The target is a primase C-terminal 2 domain-containing protein from Piscirickettsiaceae, possibly a single domain of the full protein. Its site consists of helical surface and the adjoining loops.

Target sequence: MQSKTLTPQQLEGVLDYTPIPNDHNRFVAILTAIKSEFGISGKTAAHQWARRAPNFHSANFSTTWQNIQPVDGVTCAGLYYEAKANGWEG

Starting binder, an 87-residue minibinder: QKEAEEKLEAKYLAKLWNSTDYASFEKVVQEFKEEVDKNEFSPDFLKSYDALKKAYKKYKKKLEKSTDDQAFAILVLKFFNSVALNQ

Backbone model:
């Protein structure tokens, strides 16, 4: 990976290749990474990704997203590697 | 060779990304190390591998001591940011 930051367009591409995890802690961690790197600007991409979850509820997403605290030293860098492994061409 | 090396890196880093506890994370680190030790790789690949080694040295004890699943997941995110910054 050449940079620690993704453009918003790259984020959407990466998330297209990022499965919804079965583990709730990983689901929240992915949202945390998006919010930590993109702030409010990442909400639409995060929402579009989260809608793929079998048990998706918009009100639950909004509450979860609102309550997420951005974390220093957290980015979407790990999503890049998972997306690449799943066939994302960047 | 370059494309194969990039796929190998992505494979192992995705396995690390998907780890949910230290035992699984450490096992993948050792598997990757064994792969690197038994084969020859380009200088560019070895530079990328060195970035991973530096990040692992920085985060190993924190990952090992983490007893909360959410804290572990956040540490994995920090680990990956560190890998990216080391490159």
């Amino acid at each position: 990976m050449q940079s620690k930051t993704l453009t918003p367009q790259q984020l959407e591409g990466v998330l297209d290749y990022t499965p919804i995890p079965n583990d709730h802690n990983r689901f929240v961690a992915i949202l945390t990474a998006i919010k930590s790197e993109f702030g409010i600007s990442g909400k639409t991409a995060a929402h579009q990704w989260a809608r793929r979850a079998p048990n998706f509820h918009s009100a639950n997403f909004s509450t979860t997203w609102q309550n997420i605290q951005p974390v220093d030293g957290v980015t979407c860098a790990g999503l890049y590697y998972e997306a690449k492994a799943n066939g994302w061409e960047g | 060779q370059k494309e194969a090396e990039e796929k190998l890196e992505a494979k192992y880093l995705a396995k690390l990304w998907n780890s949910t506890d230290y035992a699984s994370f450490e096992k993948v680190v050792q598997e990757f190390k064994e792969e690197v030790d038994k084969n020859e790789f380009s200088p560019d690949f070895l530079k990328s591998y060195d970035a991973l080694k530096k990040a692992y040295k920085k985060y190993k004890k924190k990952l090992e001591k983490s007893t909360d699943d959410q804290a572990f997941a956040i540490l994995v995110l920090k680990f990956f940011n560190s890998v990216a910054l080391n490159q």

Binder helix 1 lay against target R26, I30 and the stretch from G78 to A85. Helix 4 ran past target N25 to A33, the G73 to T75 loop, and A77, G78 and Y81. Each mutant was made from the best design so far, called the reference. All structures and outcomes were computed, so every verdict comes from a model and none from an assay.

With L77Y, predicted target binding was diminished. Binder L77, on helix 4, had sat against target A29, A33 and V74. Tyrosine also reached I30, but the binder lost its contact with target T32 and a hydrogen bond to T75. A hydroxyl may be a poor fit for this nonpolar patch.

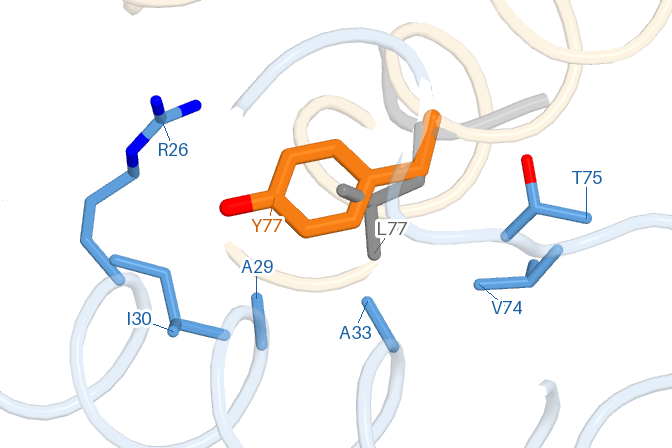
L77Y beside target A29, I30, A33 and V74, with the old side chain gray, the new one orange and target residues blue. Here and below, any dashes link polar atoms that lie close in one sampled model; only those that persist from model to model count as bonds in the text.

L77T was expected to weaken binding severely. The model could not place this binder with confidence. Threonine is short, polar and branched near the backbone, so it probably could not fill leucine's place among target A29, A33 and V74.

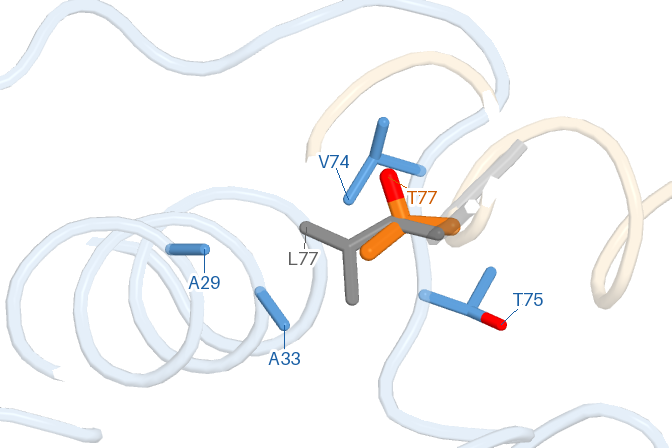
L77T with target A29, A33, V74 and T75.

Relative to the reference, L77F/K78V/F80H greatly weakened the predicted association, again leaving no reliable pose. All three positions lie on helix 4, where K78 had touched target V74 and F80 had covered target A77, G78 and Y81. A more polar histidine might suit that surface badly, but this mutant could not separate the causes.

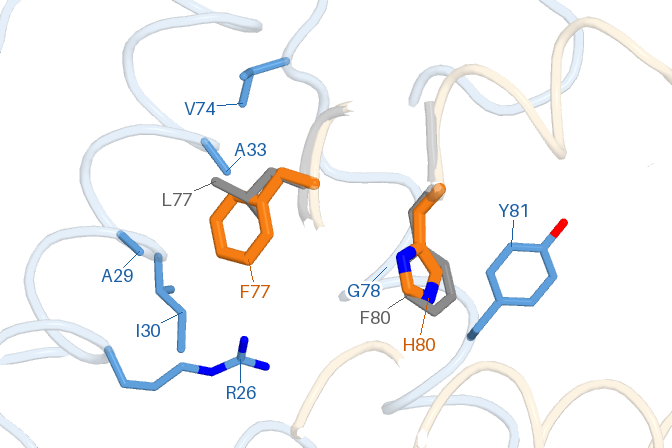
L77F and F80H with target A29, A33, V74, G78 and Y81.

By the model's reckoning, W17D was about as good a binder as the reference, and it was not kept. On helix 1, tryptophan had contacted target I30, G78, L79 and E82 and hydrogen-bonded to E82. Aspartate kept G78 and the backbone hydrogen bond to target R26, and added a salt bridge to R26. That may have offset the lost packing and the like charge of nearby E82.

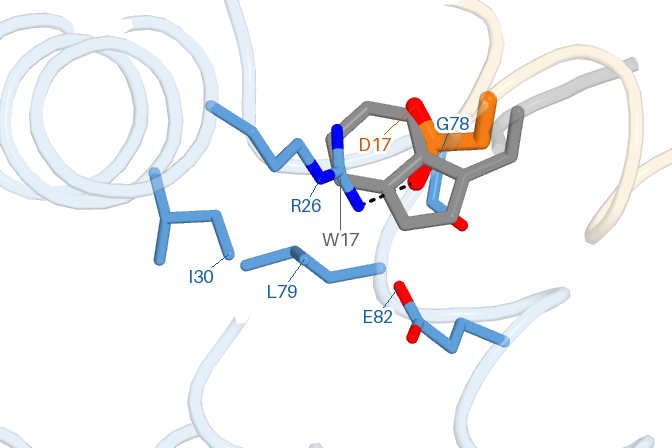
W17D with target R26, I30, G78, L79 and E82.

For S48R/A73Y, computed binding was greatly enhanced, and this mutant became the reference. Position 48, on helix 3, had no stable target contact before or after. On helix 4, A73 had only grazed target N25 and A29, whereas tyrosine lay against D23, N25 and R26 and hydrogen-bonded to D23. A ring with a polar tip plausibly suits this polar edge, although neither mutation was tested alone.

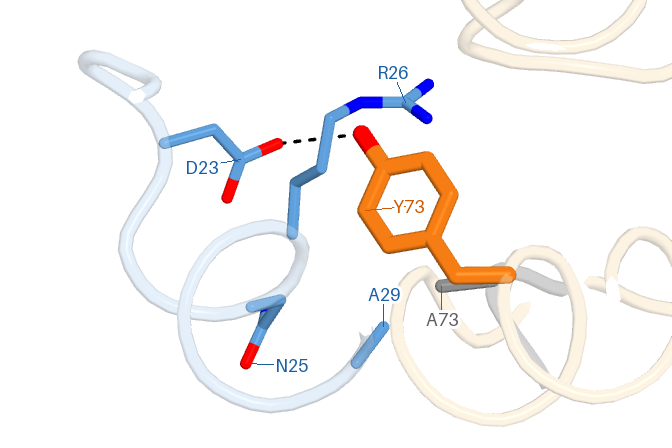
A73Y with target D23, N25, R26 and A29.

K78N/N81F was expected to weaken binding sharply. Binder N81, on helix 4, had hydrogen-bonded to target T75 and the backbone of G73. Phenylalanine cannot make those bonds and merely rested on G73, while the shorter N78 hardly reached target V74. Either loss at the loop could have contributed.

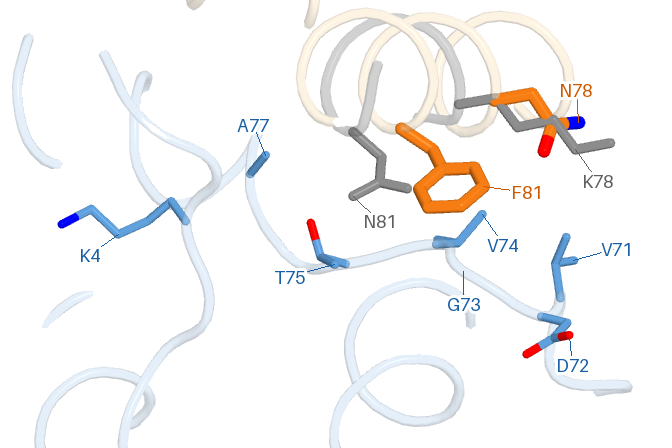
K78N and N81F with target V71, D72, G73, V74 and T75.

Compared with the reference, I74V weakened the modelled association. The helix 4 isoleucine had packed against target T32. Valine, one carbon shorter, lost that contact and only brushed target V71 and V74, suggesting that reach matters here.

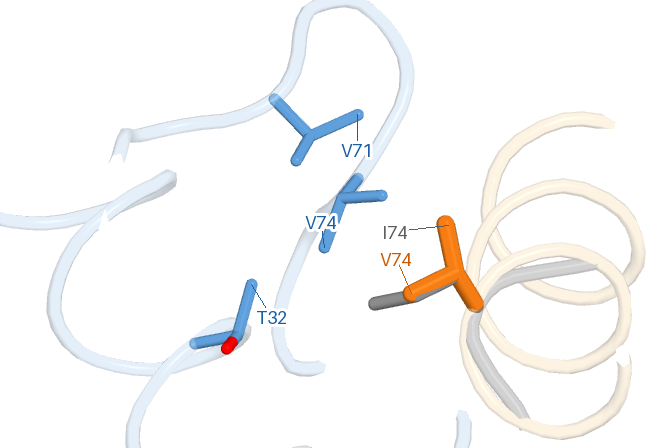
I74V with target T32, V71 and V74.

The model judged A10M/W17N/K78T a weaker binder than the reference. M10, on helix 1, added target Y81 to alanine's contacts with K84 and A85. N17 kept hydrogen bonds to target R26 and E82 but left I30 and L79, and T78 scarcely touched the loop. Lost packing may have outweighed the gain, though W17D had shown that a small residue at 17 could be tolerated.

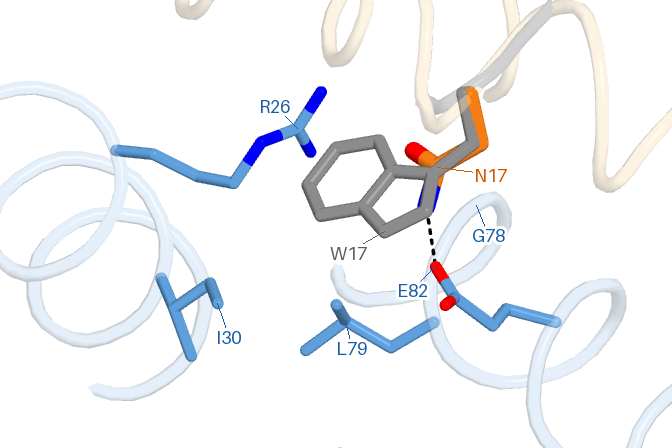
W17N with target R26, I30, G78, L79 and E82.

With L77V/N81E, predicted binding was greatly diminished, and no dependable pose emerged. Valine, like threonine earlier, may be too short for the patch at target A29, A33 and V74. Glutamate also lacks the hydrogen-bond donor that asparagine could offer the target G73 backbone.

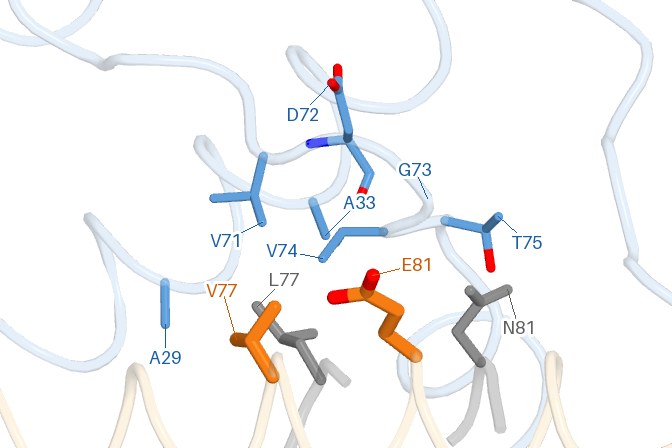
L77V and N81E with target A29, A33, G73, V74 and T75.

W17F was expected to improve binding and was carried forward. Phenylalanine kept the backbone bond to target R26 and the packing on G78, L79 and E82. It gave up I30 and the hydrogen bond to E82, which binder N18 now bonded instead. The smaller ring may fit more comfortably, but the contacts alone do not explain the gain.

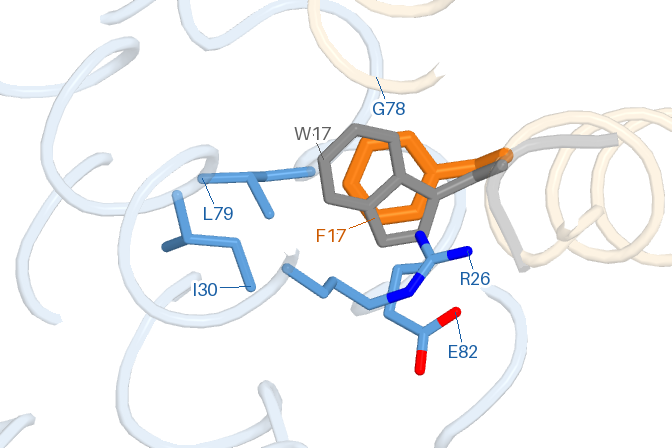
W17F with target R26, I30, G78, L79 and E82.

Relative to the reference, L77F left the predicted association essentially unchanged and was not retained. The ring kept target A29, A33 and V74 and added I30, while the binder's hydrogen bonds to target R26 were rearranged. Tyrosine had fared worse on an earlier reference, which fits the idea that this patch accepts bulk but disfavors a hydroxyl.

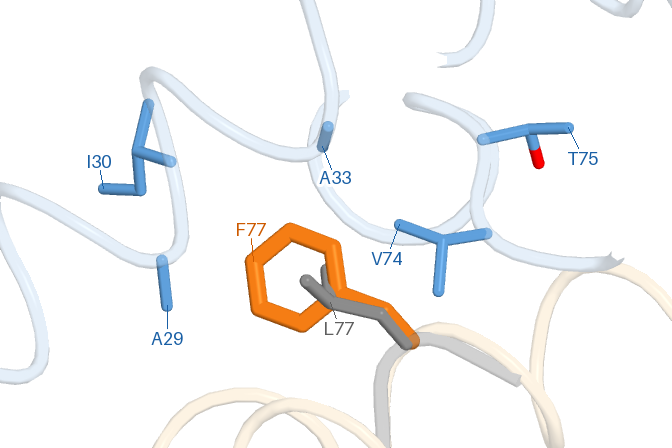
L77F with target A29, I30, A33 and V74.

By the model's estimate, L13K/K78N was a weaker binder than the reference. K13, on helix 1, still lay against target Y81 and added a hydrogen bond to it. N78 traded packing on target V74 for hydrogen bonds to the D72 and G73 backbone, and binder A10 lost target A85. Exposed hydrogen bonds compete with water and may not have repaid the lost nonpolar contact.

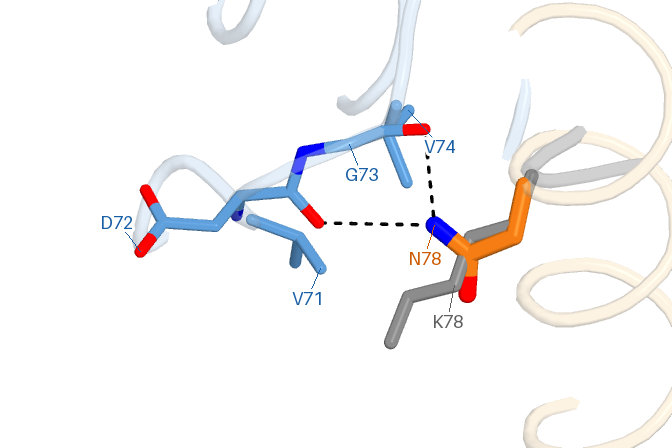
K78N with target V71, D72, G73 and V74.

For Q70H/N81S, computed binding was diminished. On helix 4, histidine largely lost glutamine's contact with target N25. Serine still hydrogen-bonded to target G73 and T75 but no longer packed against G73. A looser fit at either position could account for the decline.

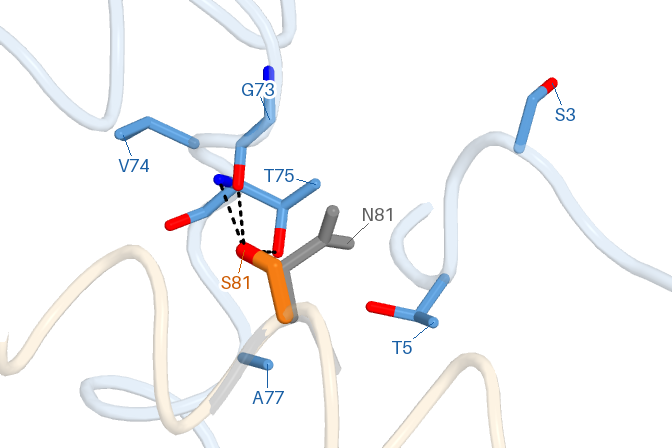
N81S with target G73, V74 and T75.

Q70L was expected to leave binding about as it was, and the reference stood. Leucine kept target N25 and added V28 and A29, while binder Y73 and I74 also reached A29. The extra contacts brought no clear benefit, so position 70 may be peripheral.

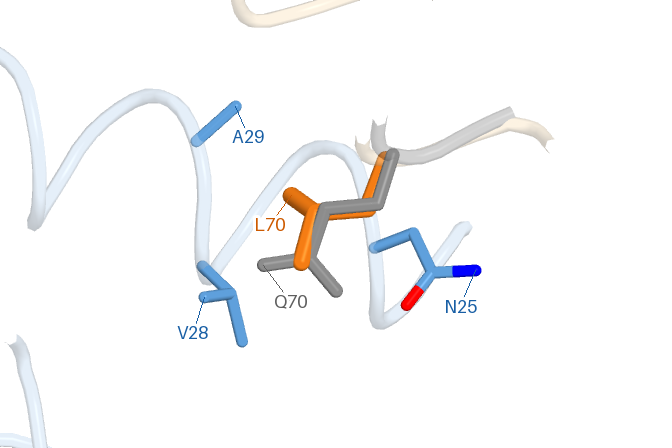
Q70L with target N25, V28 and A29.

Against the reference, L13I/I74Q greatly weakened the modelled association. I13 still packed on target Y81, but the polar Q74 only skimmed T32, and binder A10 and Y73 lost packing on target K84 and D23, respectively. The result echoed I74V, although a share for L13I could not be excluded.

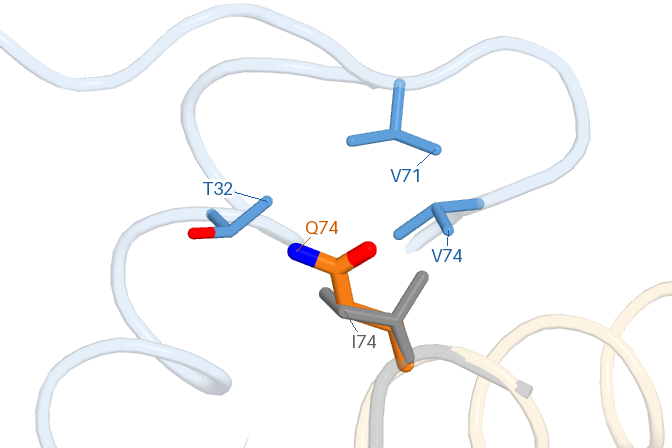
I74Q with target T32, V71 and V74.

The model rated A10I/N18L/L77F a stronger binder than the reference, and all three mutations were kept. I10 stayed on target K84 and A85, L18 replaced hydrogen bonds to target R26 and E82 with packing on E82, and F77 added target I30. Binder E6 gained a salt bridge to target K84, and binder A14 met Y81. Since L77F alone had been neutral, the gain probably involved the more nonpolar helix 1 face, alone or together with F77.

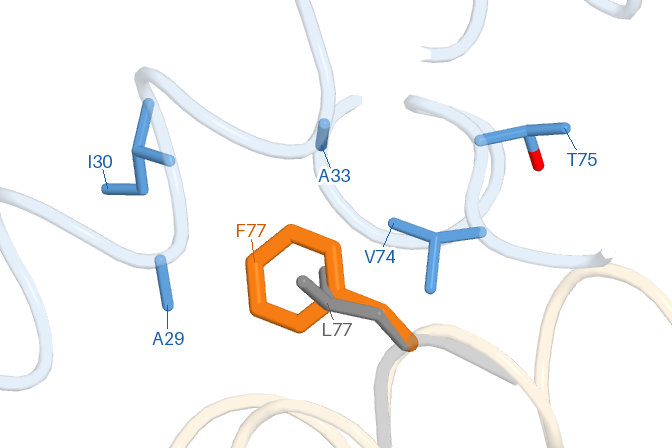
L77F with target A29, I30, A33 and V74.

With F17W/F80V/N81R, predicted binding was diminished. W17 regained its hydrogen bond to target E82 but reversed an earlier favorable mutation. V80 lost target G78, R81 lacked asparagine's hydrogen bonds to the target loop, and the salt bridge from binder E6 disappeared. Any of these could have contributed.

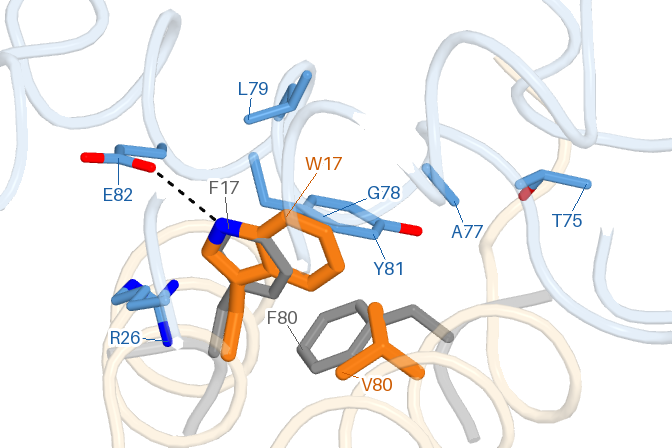
F17W and F80V with target R26, A77, G78, Y81 and E82.

The best design overall carried A10I/W17F/N18L/S48R/A73Y/L77F. It had a confidently modelled interface and was predicted to bind far better than the starting binder.

Final sequence: QKEAEEKLEIKYLAKLFLSTDYASFEKVVQEFKEEVDKNEFSPDFLKRYDALKKAYKKYKKKLEKSTDDQAFYILVFKFFNSVALNQ

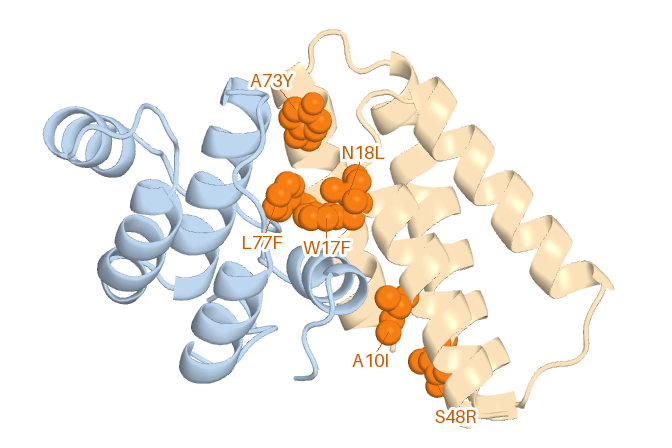
The final complex, with the target pale blue, the binder pale orange and side chains that differ from the start as orange spheres.

For this target, the predictions favor a largely nonpolar face on binder helices 1 and 4, with polar groups at its edges. Position 77 is best given leucine or phenylalanine for target A29, A33 and V74, and position 74 isoleucine to reach T32. Phenylalanine is preferred at 17, over target G78, L79 and E82.

Other preferences rest on combined mutations and are less certain. They include tyrosine at 73 for target D23, N25 and R26, and asparagine at 81 for G73 and T75. Isoleucine at 10, leucine at 13 and 18, and phenylalanine at 80 cover the target helix around Y81, while lysine at 78 lies along target V74.

The predictions argue against short or hydroxyl-bearing side chains at 77 and against shortening 74. More tentatively, they disfavor a polar residue at 74 and any replacement of binder K78, F80 or N81. Added contacts or hydrogen bonds did not in themselves assure better predicted binding.